# A nanobody against a Bacteroides DUF3836 domain

An arginine in a loop stands out on the binding site of this target, a DUF3836 domain-containing protein from Bacteroides. Much of the surrounding surface consists of strands rich in tyrosine and lysine. Structures and binding outcomes were all computed rather than measured, and each outcome reflects a model's assessment of the predicted interface.

Target sequence: YKVKEGKYLERHLQYNYTHDEKGRVSAKEILKWNQDNSRFEKQYCLNFSYTDNEVNVEYLAWNSKAGDYTNVKAKAVYQMNENGMNYMAYNWNEKNNSWNLVAEHNATNWNNALLANR

Starting nanobody: QVQLQESGGGLVQAGGSLTLSCAVSGLTFDLDGMGWFRQAPGKEREFVAAILLILGLIYYTDSVKGRFTISRDNAKNTVFLQMNSLKPEDTAVYYCAADTALKIDETRELDGYDYWGQGTQVTVSS

Predicted starting complex, target first:
């Protein structure tokens, strides 16, 4: 059940997916309904890139001043091997203009719905 | 219908440990993030910890850093909060929250999450 009079807390989201030539997800764009402007407004984008054994995911915030996704805030690297998956997460360090590794894990499962086989 | 169910709460003495879990059911879309919030009597609900499920980034409020650990079970839609070195001020109802499109800038905000559990009580006695 939803209240549609603008008093409910449900998020109005629009998801735009882009696929590469092999049918894999290459971008996921998130827009949010802005009641004041009566339109969907860009929020952030996840960019996916694939090599033989890696999936790289970048988080880019919308830069409304530039009219583009210029603010790379974070990324994750998923490395697949015969024993499972290695995972690294990074935050962008604006001061040093460099990536800081902030998480690292090994996993035996892989959620491939959005990352690999699409 | 998406449902979040917390478990693992209870009464523990100061210095003790508890592990909370949050199981998600009824979901037809992938989650993007999950978090833990808490509410002590007479206070507002406050951020405790969050994990971005695609990016894997983890955030904590300062008062729990080094004591609490958020983690996930990759085989199931389940997130855990390991709470060590508990203090009486950690006493609260702990709520699990989840979202399908969680902005990095909103990971600490109530408004960042559309789905909520009913809460589990944690009581830390001195």
């Amino acid at each position: 059940y939803k209240v549609k009079e603008g008093k409910y807390l449900e998020r109005h989201l629009q998801y735009n997916y882009t696929h590469d030539e092999k049918g894999r997800v290459s971008a996921k764009e998130i827009l949010k309904w802005n009641q004041d402007n009566s339109r969907f407004e860009k929020q952030y984008c996840l960019n996916f890139s694939y090599t033989d054994n890696e999936v790289n995911v970048e988080y880019l915030a919308w830069n409304s001043k530039a009219g583009d996704y210029t603010n790379v805030k974070a990324k994750a690297v998923y490395q697949m091997n015969e024993n499972g998956m290695n995972y690294m997460a990074y935050n962008w360090n604006e001061k040093n203009n460099s990536w800081n590794l902030v998480a690292e894990h090994n996993a035996t499962n892989w959620n491939n719905a959005l990352l690999a086989n699409r | 219908q998406v449902q979040l169910q917390e478990s693992g709460g209870g009464l523990v003495q100061a210095g003790g440990s508890l592990t909370l879990s949050c199981a998600v059911s009824g979901l037809t879309f992938d989650l993007d993030g999950m978090g833990w919030f808490r509410q002590a009597p007479g206070k507002e609900r406050e951020f405790v910890a969050a994990i971005l499920l695609i990016l894997g980034l983890i955030y904590y409020t300062d008062s729990v850093k080094g004591r609490f650990t958020i983690s996930r079970d990759n085989a199931k839609n389940t997130v855990f909060l390991q709470m060590n070195s508990l203090k009486p001020e950690d006493t609260a109802v702990y709520y699990c929250a989840a979202d399908t499109a969680l902005k990095i800038d909103e990971t600490r905000e109530l408004d960042g999450y559309d789905y909520w559990g009913q809460g589990t009580q944690v009581t830390v006695s001195s």

Numbering is sequential along each chain and follows no antibody scheme. The starting nanobody met the target through CDR3, which ran from R11 to Y59, through CDR2 near Y78 and Y87, and through its CDR1 residue D32. Each variant was built on and compared with the baseline, the best design up to that point.

## D99N+L102F

The predicted effect of D99N+L102F in CDR3 was negative. D99 had formed a salt bridge with target R11, and the backbone of L102 had hydrogen-bonded to target Y44. The variant could not be placed reliably. Losing the charge that complemented R11 was a plausible cause, but the bulkier phenylalanine may also have contributed.

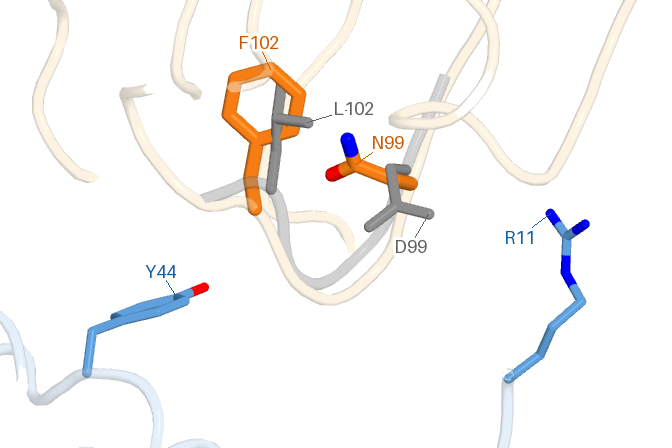
D99N+L102F near target R11 and Y44, with old side chains in gray, new ones in orange and target residues in blue. Dashes in these pictures mark polar contacts in a single prediction; only those that persist from model to model count as bonds in the text.

## L57Q

L57Q in CDR2 produced a large predicted loss and left the binding position uncertain. The leucine had only grazed target A74, Y87, A89, N91 and V102. A polar amide may have suited this largely nonpolar patch poorly, although such light contacts hardly explained the size of the effect.

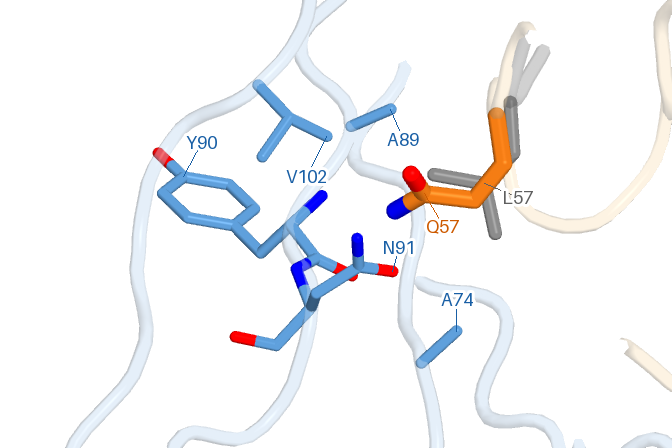
L57Q laid onto the baseline pose, beside target A74, A89, N91 and V102.

## G56S

For G56S, also in CDR2, the predicted effect was strongly negative. The glycine backbone had hydrogen-bonded to target Y87, and no dependable pose emerged with serine. Glycine permits close approach and unusual backbone angles, either of which this loop may have needed.

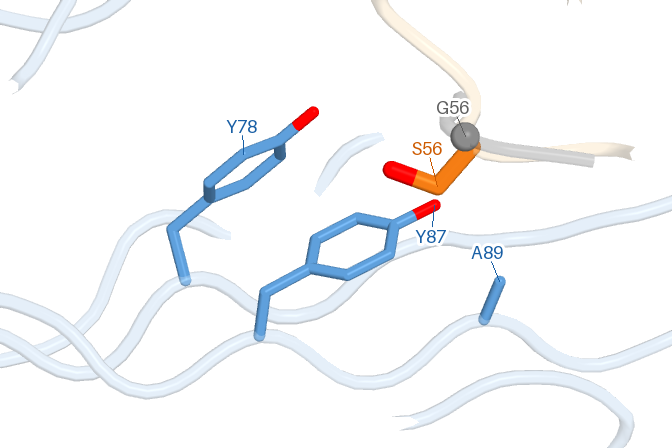
G56S laid onto the baseline pose, near target Y78, Y87 and A89.

## I54Y+L55F

I54Y+L55F gave a predicted loss. In CDR2, I54 had rested against target L46 and L55 against V57, Y59 and K75, while their backbones bonded to Y78 and Y87 respectively. The aromatic replacements may have been too bulky, but their placement was too uncertain to tell.

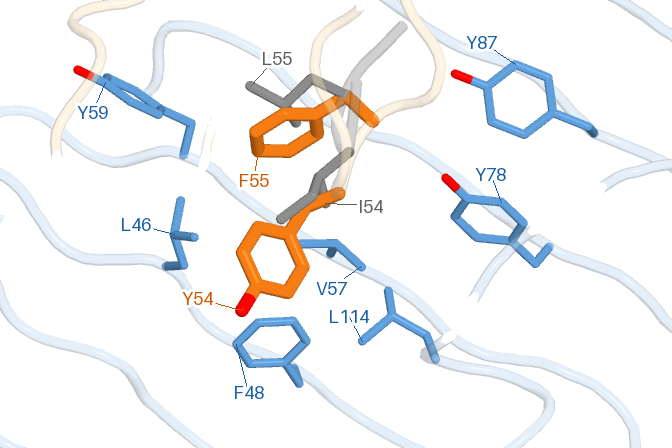
I54Y+L55F among target L46, V57, Y59, Y78 and Y87.

## L102F+K103P

A large predicted loss followed L102F+K103P in CDR3. The L102 backbone had bonded to target Y44, while K103 lay against that ring and hydrogen-bonded to Q43. No trustworthy pose remained. Proline could have distorted the loop, though its effect was inseparable from that of the phenylalanine.

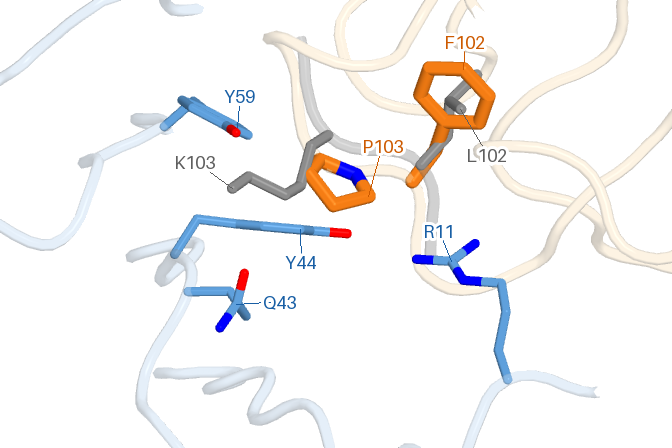
L102F+K103P laid onto the baseline pose, near target Q43, Y44 and Y59.

## A101P

The predicted effect of A101P was negative, and the complex was poorly defined. This CDR3 alanine had nestled against target L13, Y15 and I30. Proline restricts the backbone and removes its amide hydrogen, which may have disturbed a close fit.

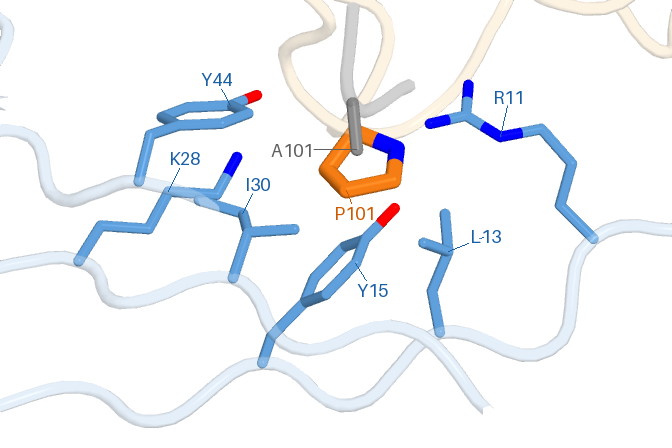
A101P laid onto the baseline pose, by target L13, Y15 and I30.

## L57W+D114K

L57W+D114K brought a large predicted loss, with no reliable placement. L57 had skimmed the patch around target A89, and the binder's D114 in CDR3 had lain against target R11. Crowding by tryptophan and repulsion between lysine and R11 were both possible causes.

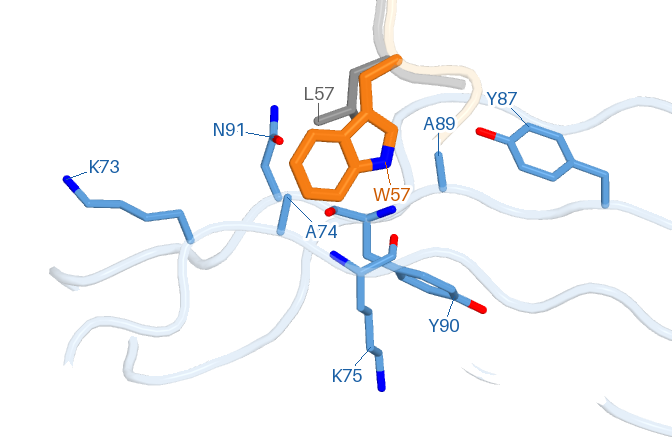
L57W from L57W+D114K, laid onto the baseline pose near target A74, Y87 and A89.

## L52H

L52H in CDR2 yielded a predicted gain and became the baseline. Neither leucine nor histidine touched the target consistently. Elsewhere, binder F29 gained contact with target Y17, and binder L55 with target L46. The benefit was therefore probably indirect, perhaps through the way the loops were supported.

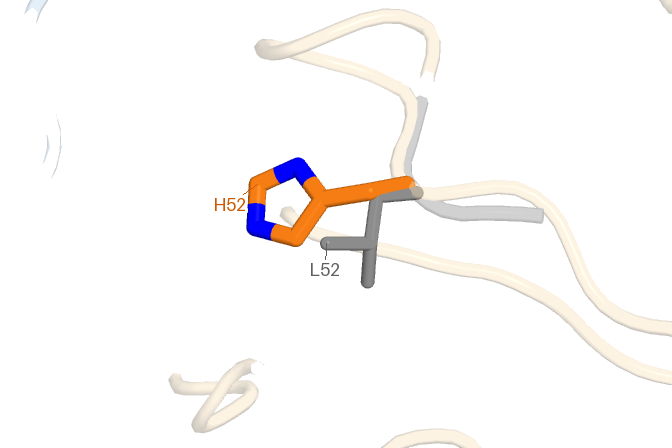
L52H, with no target residue close enough to be drawn.

## K103D+I104L

The predicted effect of K103D+I104L in CDR3 was positive, and both changes were carried forward. Aspartate kept the lysine's contact with target Y44 but hydrogen-bonded to Y59 instead of Q43. Leucine preserved the isoleucine's packing and backbone bond with Y59, while giving up K73.

Elsewhere, binder I54 reached target V57, framework R72 met target W110, and binder E106 formed a salt bridge with target K32. Binder F29 lost a contact with Y15, and D32 its bond to Y44. An acid may have suited this lysine-rich face, but neither change was tested alone.

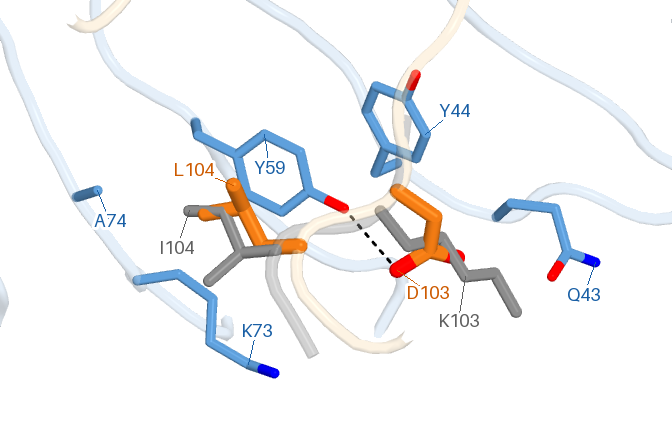
K103D+I104L beside target Q43, Y44, Y59 and K73.

## L57D+D103S

L57D+D103S led to a predicted loss. The nanobody adopted a different pose, in which D57 had left the patch around target A89 and paired with target K32. Serine at 103 merely brushed target L13, without the aspartate's contacts to Y44 and Y59. The new salt bridge apparently did not compensate for the rearrangement.

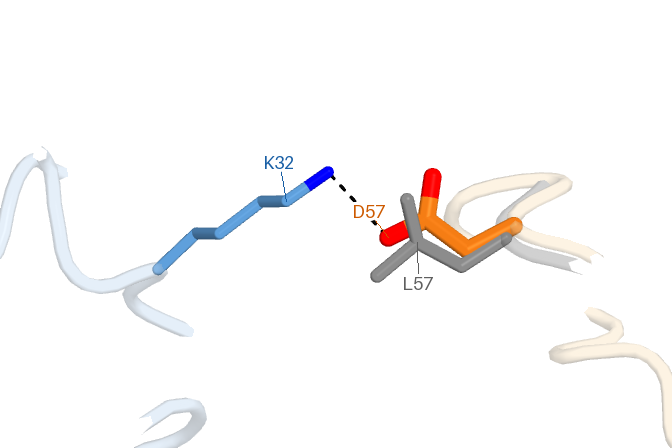
L57D from L57D+D103S near target K32, with the old binder laid onto the new pose.

## T100W+D103I

For T100W+D103I in CDR3, the predicted effect was negative. Tryptophan retained the threonine's packing against target Y15 and its backbone bond to K28, but not the hydrogen bond to Y15. Isoleucine likewise stayed against Y44 but could not bond to Y59.

Binder A101 also lost a backbone bond to Y44. Binder E106 gained a salt bridge with target R11, while binder D114 came against the like-charged target E10. The lost hydrogen bonds and this repulsion may together have accounted for the result.

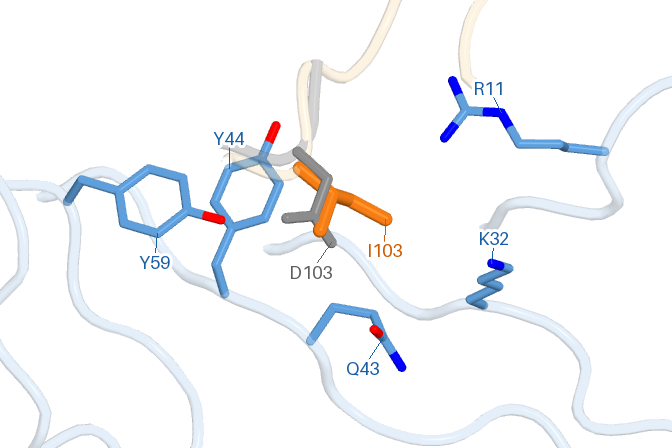
D103I from T100W+D103I, near target Q43, Y44 and Y59.

## L55I+A101D

L55I+A101D caused a large predicted loss. Isoleucine at 55 kept target L46 and Y59 but lost V57 and K75. Aspartate at 101 only grazed target K32, whereas alanine had lain against Y15 and I30 with backbone bonds to R11 and Y44.

The pose shifted, bringing binder L57 onto target A89 while separating I54 from target V57, and framework R72 and N74 from target W110. Either altered branching at 55 or a charge in the snug site at 101 could have been responsible.

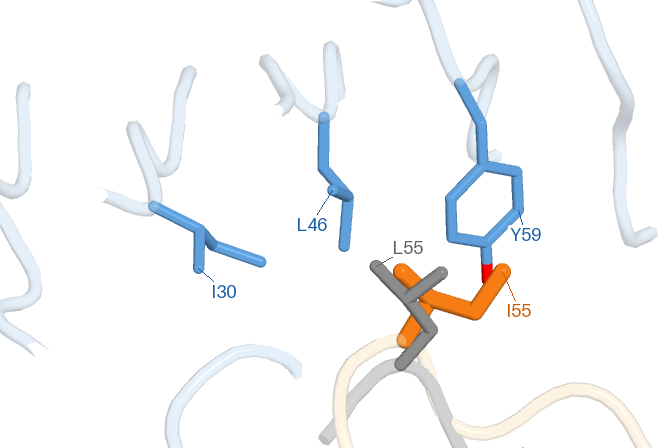
L55I from L55I+A101D near target I30, L46 and Y59, with the old binder laid onto the new pose.

## L104F

The predicted effect of L104F in CDR3 was strongly negative. Like leucine, phenylalanine lay against target Y59 and bonded to it through the backbone, so local contacts did not explain the result. Binder R72 lost target W110, however, and A101 lost its backbone bond to R11, suggesting that the larger ring disturbed the wider fit.

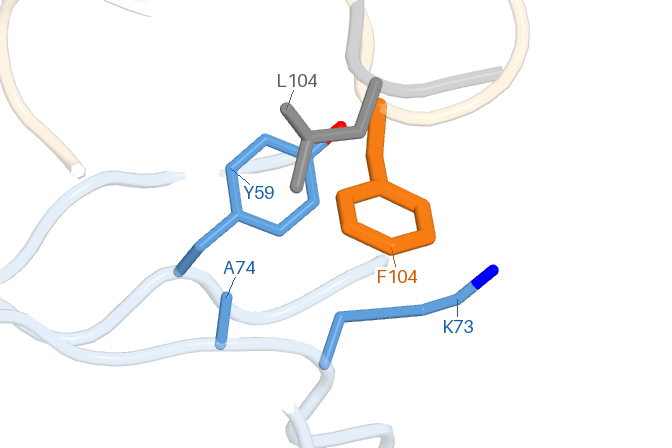
L104F beside target Y59, K73 and A74.

## T100D+L102I

T100D+L102I in CDR3 gave a predicted gain and joined the baseline. Aspartate kept the threonine's hydrogen bond and packing with target Y15, along with the backbone bond to K28. Isoleucine maintained the backbone bond to Y44. Binder I54 gained contact with target L114, while A101 lost its bond to Y44. A negative charge near K28 may have helped, but these similar contacts did not single out either change.

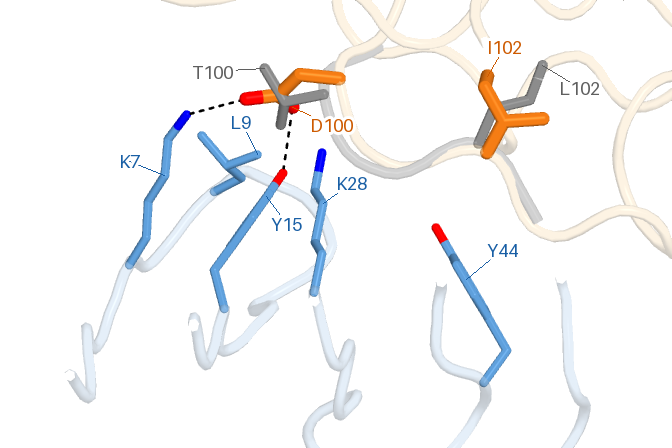
T100D+L102I near target Y15, K28 and Y44.

## G56S+L57R

A large predicted loss accompanied G56S+L57R in CDR2. Serine hydrogen-bonded to target Y78 and lay against Y87, replacing the glycine's backbone bond. Arginine exchanged the leucine's light contacts for a bond to N91 and packing against V102. The pose shifted, with binder I54 reaching target F48 and L104 losing its backbone bond to Y59. The new local contacts seemed to come at the expense of CDR3.

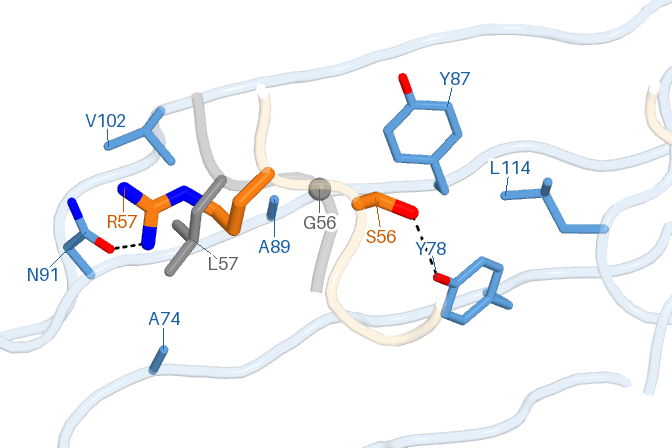
G56S+L57R among target Y78, Y87, N91 and V102.

## L57I

The predicted effect of L57I was strongly negative. Isoleucine brushed the same target residues as leucine: A74, Y87, A89, Y90, N91 and V102. Binder E106 gained a salt bridge with target R11, and R72 lost W110. The contacts offered little explanation, but sensitivity to an isomer suggested that shape mattered here beyond hydrophobicity.

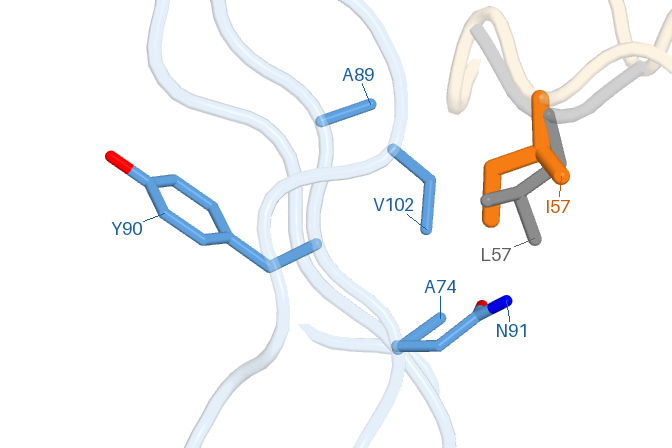
L57I near target A74, A89, Y90, N91 and V102.

## L57F+A101T

L57F+A101T resulted in a predicted loss. Phenylalanine pressed more firmly than leucine against target A74, A89, Y90, N91 and V102. Threonine kept the alanine's contacts with R11, Y15 and I30 and added a hydrogen bond to K28.

In the shifted pose, binder I54 reached target F48, and D99 and D100 paired with target K4. However, L55 lost target K75, and L104 its backbone bond to Y59. The larger side chains may have displaced the loops despite adding contacts.

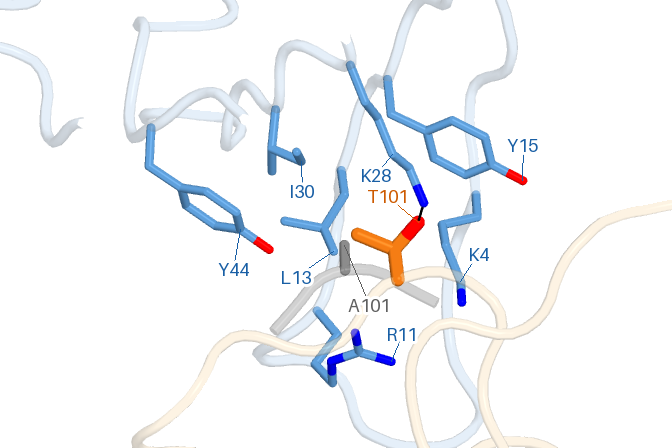
A101T from L57F+A101T, near target R11, Y15, K28 and I30.

## The resulting design

The best design carried L52H+T100D+L102I+K103D+I104L. It showed a large predicted gain over the start and a confidently modelled interface.

Final nanobody: QVQLQESGGGLVQAGGSLTLSCAVSGLTFDLDGMGWFRQAPGKEREFVAAIHLILGLIYYTDSVKGRFTISRDNAKNTVFLQMNSLKPEDTAVYYCAADDAIDLDETRELDGYDYWGQGTQVTVSS

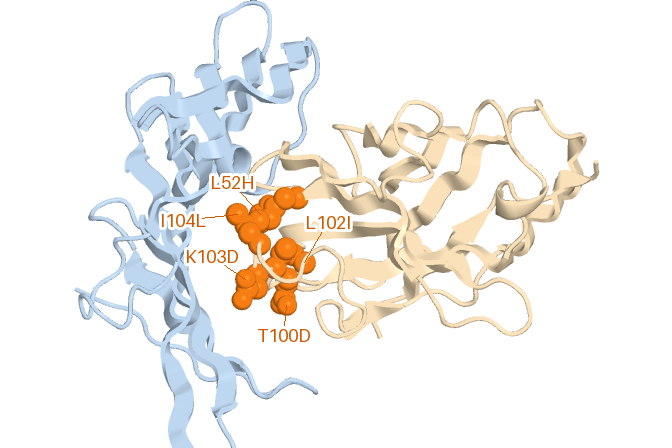
The whole final complex, with the target in pale blue, the binder in pale orange and the changed side chains as orange spheres.

## What the target wants from a binder

The predictions favored an acidic CDR3 with compact nonpolar residues between its charges. Binder D99 and D114 paired with target R11, E106 with K32, and D32 in CDR1 with K28. D100 and D103 hydrogen-bonded to target Y15 and Y59. A small alanine at 101 and aliphatic residues at 102 and 104 accompanied backbone bonds to R11, Y44 and Y59, although the changes at 100 and 102 to 104 were only ever accepted in pairs.

In CDR2, the predictions favored histidine at 52, aliphatic I54 and L55 against the target's strands, glycine at 56 beside Y87, and leucine at 57 despite its light contacts. Framework R72, N74 and A75 extended the interface to target W110 and N111.

The clearest changes to avoid, each a predicted loss on its own, were serine at 56, glutamine or isoleucine at 57, proline at 101 and phenylalanine at 104. Paired variants also argued against removing the acids at 99, 103 and 114, and against adding aromatic bulk to either loop. New contacts brought no predicted gain in any variant where the nanobody moved from its established pose.